Student: The target is a DUF1768 domain-containing protein from Sphingomonadales.

Target sequence: MRSTDTHVFFWGGPFSNWNRSSFPGEAAVAELLPRLDRIGVAHPAEDSPLTRLLKAHRFNCGEQFMMAAKAWMFDDATRLRAILAETDPKKQKLLGRDVSPFFADVWDAACVDIVASGAIARFSANPSQRKQLLDTGERVLVEGSPRDRLWGVGLDWRDERIEDPLNWRGRNLLGKALAIARAELSSRYAPRRRFAR

Starting binder: MDYEDYDTDDIELMDQEEFDRYLAEFEEELGDNPELIRLGRELRRARAAGDGEAMYRALNQLYRDDEFYDFYEKFMRRYFNW

Predicted complex (target, then binder):
């Protein structure tokens, strides 16, 4: 992780979706449903069997929640159950590749809100990681992955060129999702100011 | 700095049938670009040898090329719900 006055560049570590972190599914689903409703993305009803599976599960990383939410939103019960039973993020990612049916435009519309909802729940449940996220202040969070132009910027976080946003080759969707989570948690966990007399 | 939390690359996760399809479509679509073809051959050789470090080096160079990345994104979206 490397910081400037305006940016935090990371790849891996506490901000990674693969970071081992335990958090309750009920908390993540509570964040997710209103976000999907606001953008008009269809999903299973709150009291449906698939939604109850998400709520009842305790997730082991952001990736597990993201892949489970993919299976859930496209009504793939078989993949949902498999993802919830799988503890290895590599295998969770592989199971997400097999979700059927899959509608790319719907997923694209929802994926940042899904990752943000999982991040809010994860950082709420893990005070040490929450502190690290909140300590980034107002700086732009940037996933410096040389191989990921969707979730990252397609440049190594150690490459000096990453410091100029004009050099970025990716959309940085993970950084955007983390900024959403940081804003929400900053509101919830910020110290109250004292009035001067 | 520790790299233990890296995503395993989607191309590294392919089974042999998926990888063979990938390389066939790679060569069909990008065959007019000699640097990309050289890197594709390196990738094929590295996988056949079980050489993960050589695969990593070839993939890092491939992902930095804009023409390759456009092909990769289309391929992943078509076949893998990416």
């Amino acid at each position: 992780m490397r910081s400037t006055d305006t940016h935090v560049f990371f790849w891996g570590g506490p901000f990674s979706n693969w970071n081992r972190s335990s958090f309750p599914g009920e908390a993540a689903v509570a964040e997710l449903l209103p976000r999907l409703d606001r953008i008009g993305v269809a999903h299973p009803a709150e009291d449906s069997p698939l939604t109850r599976l998400l709520k009842a599960h305790r997730f082991n990383c952001g990736e597990q929640f993201m892949m489970a939410a993919k299976a859930w939103m496209f009504d793939d019960a078989t993949r949902l159950r498999a993802i919830l039973a799988e503890t290895d993020p590599k295998k969770q990612k592989l199971l997400g590749r097999d979700v059927s049916p899959f509608f790319a435009d719907v997923w694209d519309a929802a994926c940042v809100d899904i990752v943000a909802s999982g991040a809010i729940a994860r950082f709420s449940a893990n005070p040490s990681q929450r502190k690290q996220l909140l300590d980034t202040g107002e700086r732009v969070l940037v996933e410096g992955s040389p191989r990921d132009r969707l979730w990252g910027v397609g440049l190594d976080w150690r490459d000096e060129r990453i410091e100029d946003p004009l050099n970025w080759r990716g959309r940085n969707l993970l950084g955007k999702a983390l900024a959403i989570a940081r804003a929400e948690l900053s509101s919830r966990y910020a110290p109250r100011r004292r009035f001067a007399r | 700095m520790d790299y233990e939390d890296y995503d395993t690359d989607d191309i590294e996760l392919m089974d042999q049938e998926e990888f063979d399809r990938y390389l066939a479509e790679f060569e069909e679509e990008l065959g007019d670009n000699p640097e990309l073809i050289r890197l594709g051959r390196e990738l094929r050789r590295a996988r056949a040898a079980g050489d993960g470090e050589a695969m990593y080096r070839a993939l890092n160079q491939l992902y930095r090329d804009d023409e390759f990345y456009d092909f990769y994104e289309k391929f992943m979206r078509r076949y893998f719900n990416w």

Tutor: All structures and binding effects here are computed rather than measured, so they may be mistaken.

Student: The first variant has Y63H and Y69D. The binder's Tyr63 packs against target Arg147, and its backbone hydrogen-bonds to Arg149. Binder Tyr69 lies against that same Arg149 and hydrogen-bonds to its backbone. What happens?

Tutor: Predicted affinity decreases, and no reliable pose emerges. Losing tyrosine rings beside these arginines may be costly, but the two effects can't be separated. The starting binder remains our template, the design that receives the next swaps.

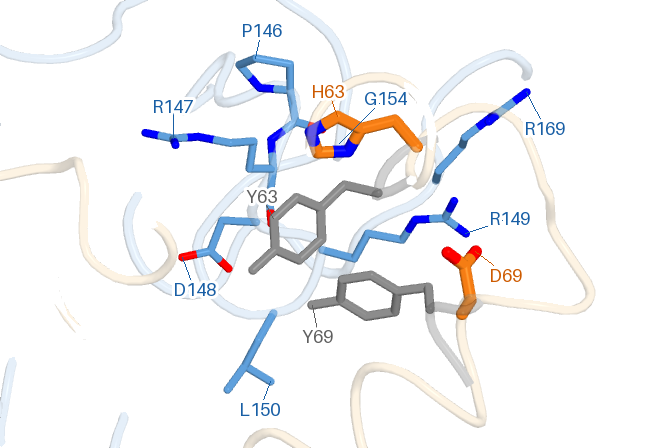
Y63H and Y69D overlaid on the template's pose near target Arg147 and Arg149, with old side chains gray, new ones orange and target residues blue. These views use one predicted model apiece and draw its polar contacts as dashes; the discussion ignores those that don't recur across predictions.

Student: What about Y6F? Binder Tyr6 sits in a loop, against target Trp11.

Tutor: The swap is predicted to be neutral, so the template stays. Phe6 keeps that packing, suggesting the hydroxyl is dispensable. Elsewhere, binder Asp66 gains a salt bridge to target Arg169.

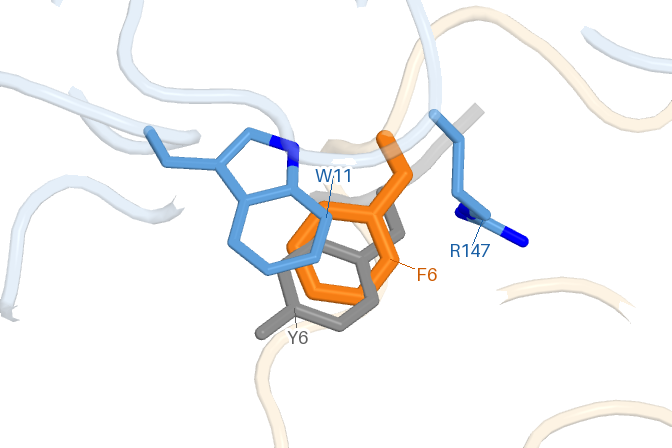
Y6F with target Trp11 and Arg147.

Student: And Y63T alone, changing the third-helix residue that meets target Arg147 and Arg149?

Tutor: Predicted affinity is about the same, and Tyr63 stays. Threonine preserves both the packing and the backbone hydrogen bond, while binder Leu59 also settles against target Arg147. A ring seems optional at 63.

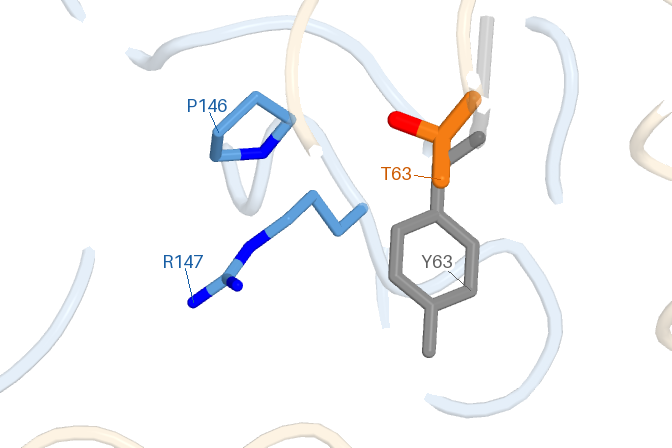
Y63T beside target Pro146 and Arg147.

Student: Next are L13D and N81W, both in binder loops. Leu13 rests on target Lys90, Lys93 and Leu94. Asn81 packs on target Phe102 and hydrogen-bonds to Lys70 and the backbones of Arg97 and Val99.

Tutor: The pair is expected to reduce affinity and is dropped. The pose is uncertain. Aspartate may suit the target's leucine and lysine stems poorly, or tryptophan may be too bulky at 81.

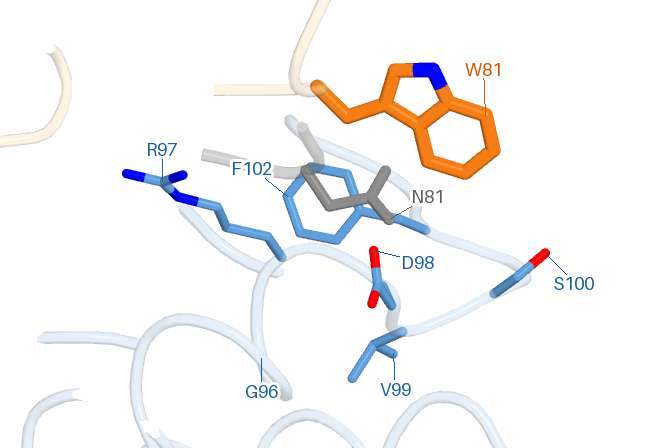
N81W near target Arg97, Val99 and Phe102.

Student: How about Y63D with D66Y? Binder Tyr63 leans on target Arg147, and Asp66, in the fourth helix, forms a salt bridge with target Arg149.

Tutor: Predicted affinity is lower, with no dependable pose, so neither is kept. Breaking the salt bridge could explain it, as could putting a charge at a packing position.

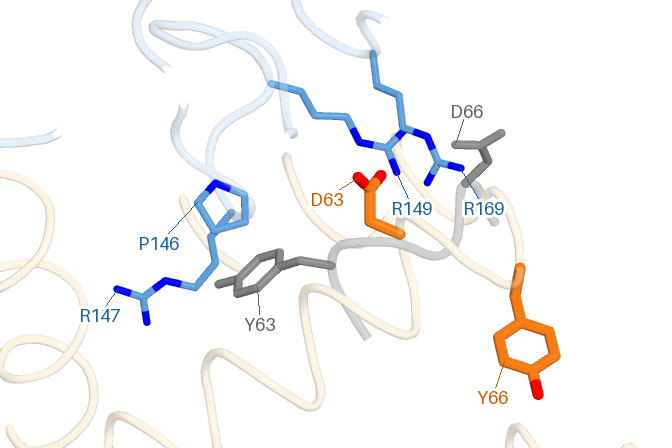
Y63D and D66Y overlaid on the template's pose near target Arg147, Arg149 and Arg169.

Student: What does D66G do alone to that partner of target Arg149?

Tutor: It is predicted to be deleterious, and Asp66 stays. Again the binder can't be placed with confidence. Both replacements at 66 remove the acid, suggesting the salt bridge matters, though glycine may also loosen the helix.

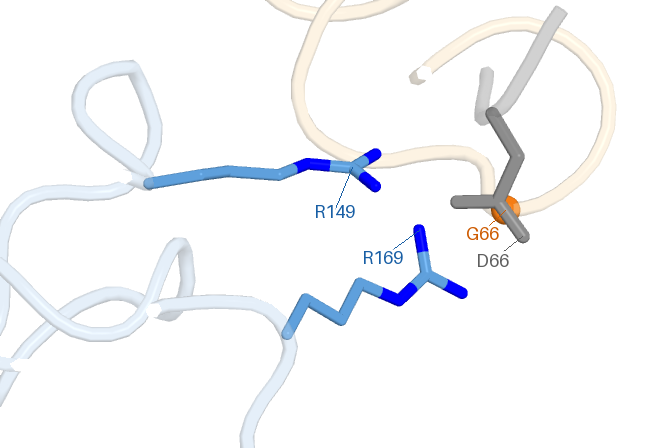
D66G overlaid on the template's pose beside target Arg149 and Arg169.

Student: Now N81A. Binder Asn81 has that contact with target Phe102 and those hydrogen bonds to Lys70, Arg97 and Val99.

Tutor: Predicted affinity increases greatly, and this becomes the template. Ala81 hydrogen-bonds through its backbone to target Lys70 and Arg97, and packs against Arg97, Val99 and Phe102. A methyl group probably fits snugly here without the cost of stripping water from an amide. Farther away, binder Asp5 pairs with target Lys90, and binder Asp7 leaves target Trp18.

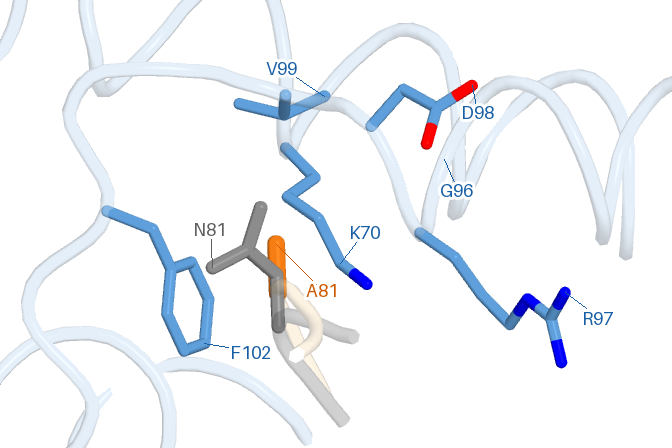
N81A among target Lys70, Arg97, Val99 and Phe102.

Student: Then Y56G and R64E, in the binder's third helix. Tyr56 packs on target Arg147, and the backbone of Arg64 hydrogen-bonds to target Arg169.

Tutor: Together they are expected to enhance affinity, and both enter the template. Gly56 makes a backbone hydrogen bond to target Arg147, while Glu64 forms salt bridges with target Arg161 and Arg169. Trading a positive charge for a negative one beside arginines is a plausible reason, although neither swap is tested alone.

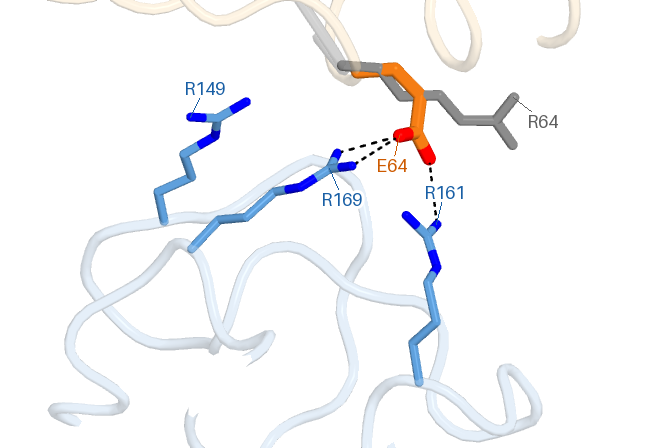
R64E with target Arg149, Arg161 and Arg169.

Student: What of D9S? In this template, the binder's loop residue Asp9 lies against target Arg147.

Tutor: Predicted affinity hardly moves, so Asp9 stays. Ser9 only grazes the arginine, but binder Asp7 gains a backbone hydrogen bond to it while leaving target Trp18. The loop's rearrangement may compensate.

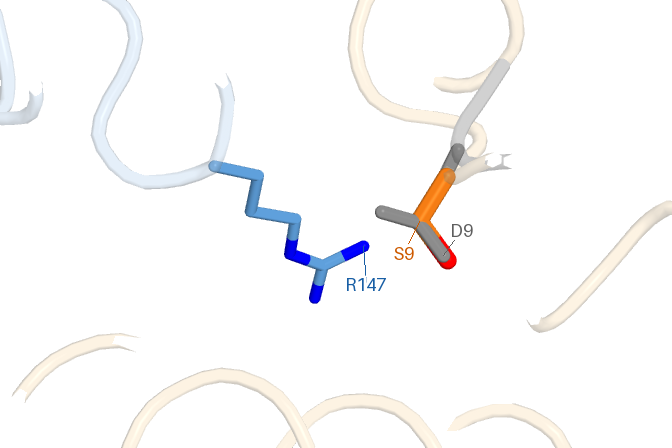
D9S beside target Arg147.

Student: And E4K with G56T? Binder Glu4 just brushes target Trp18, and Gly56 has its backbone bond to target Arg147.

Tutor: This combination is predicted to be neutral and isn't adopted. Lys4 is as peripheral as the glutamate, and Thr56 loses the hydrogen bond, keeping only faint contact. Glycine therefore seems inessential, which hints that R64E drove the earlier predicted gain.

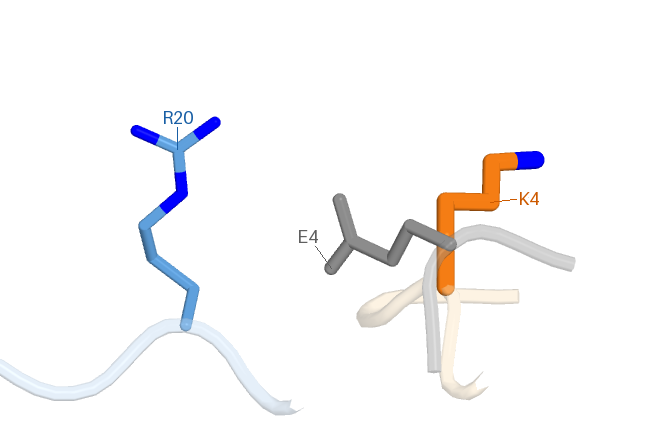
E4K near target Arg20.

Student: What happens with F80I? Binder Phe80, in the loop after the fourth helix, packs against target Arg97.

Tutor: Predicted affinity decreases sharply, so Phe80 stays. Ile80 still touches Arg97, and some distant hydrogen bonds shift, so the contacts alone don't explain the size of the drop. A flat aromatic ring may cover an arginine better than a branched chain can.

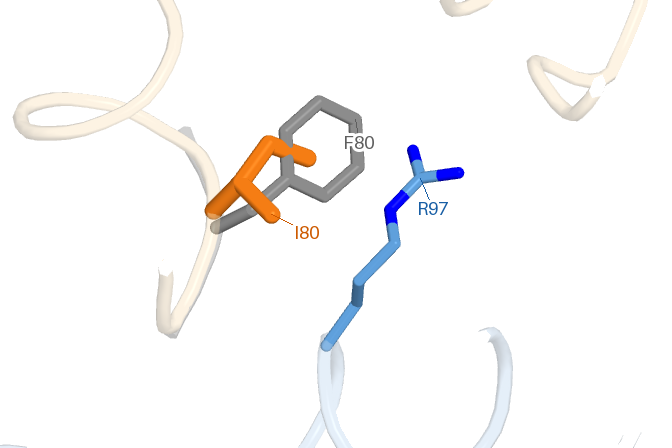
F80I beside target Arg97.

Student: Next come Y63F and D65S. Binder Tyr63 still meets target Arg147 and Arg149, while Asp65, in the adjoining loop, scarcely reaches Arg149.

Tutor: The pair is predicted to be beneficial and joins the template. Phe63 keeps the packing and backbone bond, and Ser65 remains marginal. Elsewhere, binder Asp9 gains a salt bridge to target Arg147, and binder Asp7 loses its hydrogen bond to target Trp18. The local contacts reveal no clear cause, and neither swap can take sole credit.

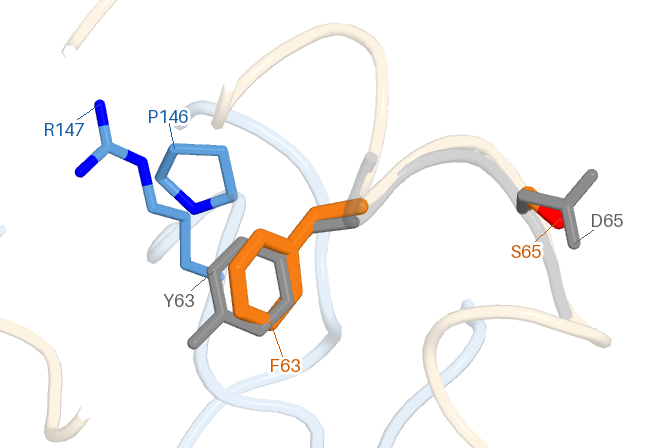
Y63F and D65S near target Pro146 and Arg147.

Student: How does Y69L fare? Binder Tyr69, in the fourth helix, packs on target Arg149.

Tutor: Predicted affinity is much lower, and the template keeps Tyr69. Leucine still contacts the arginine, so contact alone is apparently insufficient. As at 80, an aromatic face may attract the positive charge in a way an aliphatic chain cannot.

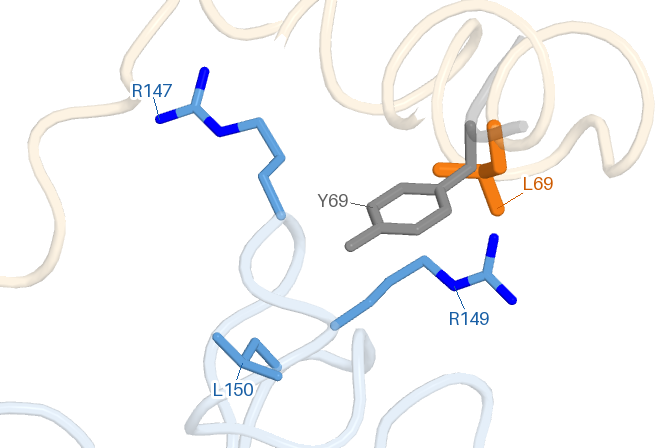
Y69L with target Arg147, Arg149 and Leu150.

Student: What about E64W with A81D? Binder Glu64 bridges target Arg161 and Arg169, and Ala81 nestles against target Arg97, Val99 and Phe102.

Tutor: They are expected to reduce affinity greatly and are discarded. Trp64 packs on target Leu155 and both arginines but gives up the salt bridges. Asp81 trades packing on target Val99 for a hydrogen bond to its backbone. Lost charge pairing, a partly buried acid, or both could be responsible.

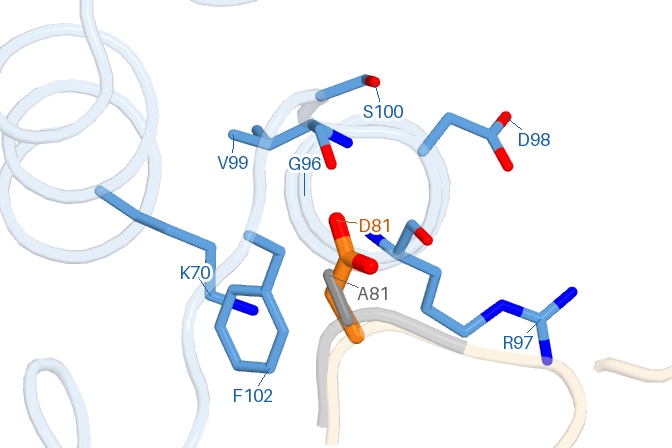
A81D among target Lys70, Arg97, Val99 and Phe102.

Student: And R77M with A81E? Binder Arg77, in the fourth helix, forms a salt bridge with target Asp108, and Ala81 occupies the spot by target Val99.

Tutor: Predicted affinity decreases steeply, so the template stands. Met77 finds no lasting partner. Glu81 keeps the backbone bonds but loses the packing on Val99, and binder Gly56 loses its bond to target Arg147. The swaps share the suspicion, though the result fits a preference for a small nonpolar residue at 81.

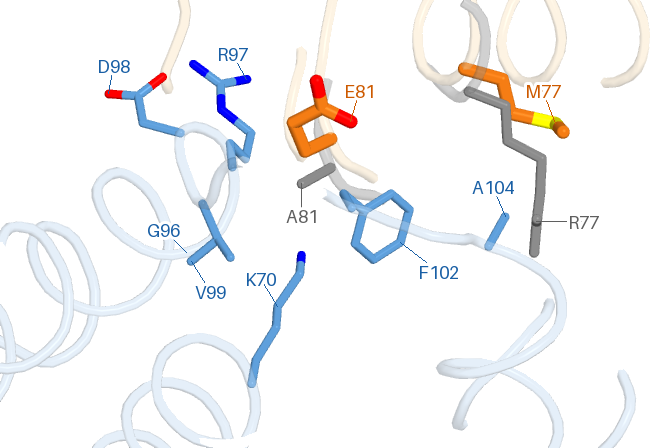
A81E and R77M near target Arg97, Val99, Phe102 and Ala104.

Student: What about E4D and Y69K? Binder Glu4 skims target Trp18, and Tyr69 lies on target Arg149.

Tutor: This variant is predicted to be strongly deleterious, has no trustworthy pose, and is dropped. Y69K is the likelier cause, since it removes the ring and puts a positive charge beside an arginine, whereas position 4 seemed to tolerate even charge reversal.

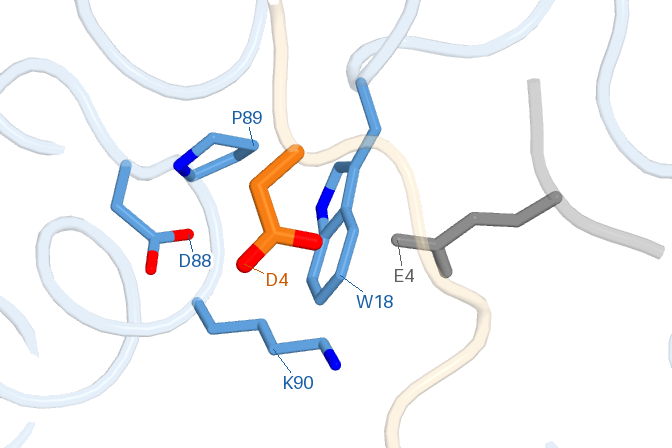
E4D overlaid on the template's pose near target Trp18 and Lys90.

Student: Which design is best overall?

Tutor: The template carrying N81A, Y56G, R64E, Y63F and D65S. Its predicted affinity is far higher than the starting binder's, and its interface is modelled with confidence.

Final binder: MDYEDYDTDDIELMDQEEFDRYLAEFEEELGDNPELIRLGRELRRARAAGDGEAMGRALNQLFESDEFYDFYEKFMRRYFAW

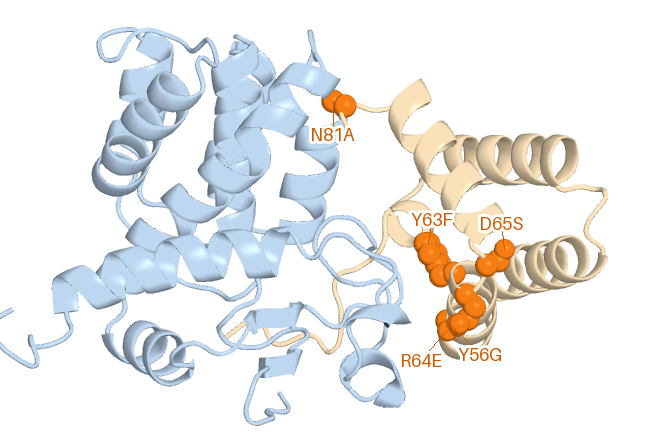
The whole final complex, with the target pale blue, the binder pale orange and side chains that differ from the start as orange spheres.

Student: So what does this target want from a binder?

Tutor: The predictions favor acids and aromatic rings facing its arginines. On the binder, that means Asp66 and Tyr69 at target Arg149, Phe80 at target Arg97, and probably Glu64 between target Arg161 and Arg169. They also favor little Ala81, packing against target Val99 and Phe102 while its backbone makes the hydrogen bonds. Position 63 seems to need only an uncharged side chain that packs on target Arg147, with phenylalanine in the best design.

Binder Leu13 on target Leu94 and binder Arg77 opposite target Asp108 look worth keeping, though each is changed only in a pair. Binder Asp10, Glu12 and Glu18 supply further salt bridges but are untested. Positions 4, 6, 9 and 56 appear more forgiving.

The predictions argue against replacing the rings at 69 and 80 with aliphatic chains, removing the acid at 66 and, less certainly, putting bulk or charge at 81. Even on this positively charged surface, an extra acid seems a poor trade for good packing at binder positions 13, 69 and 81.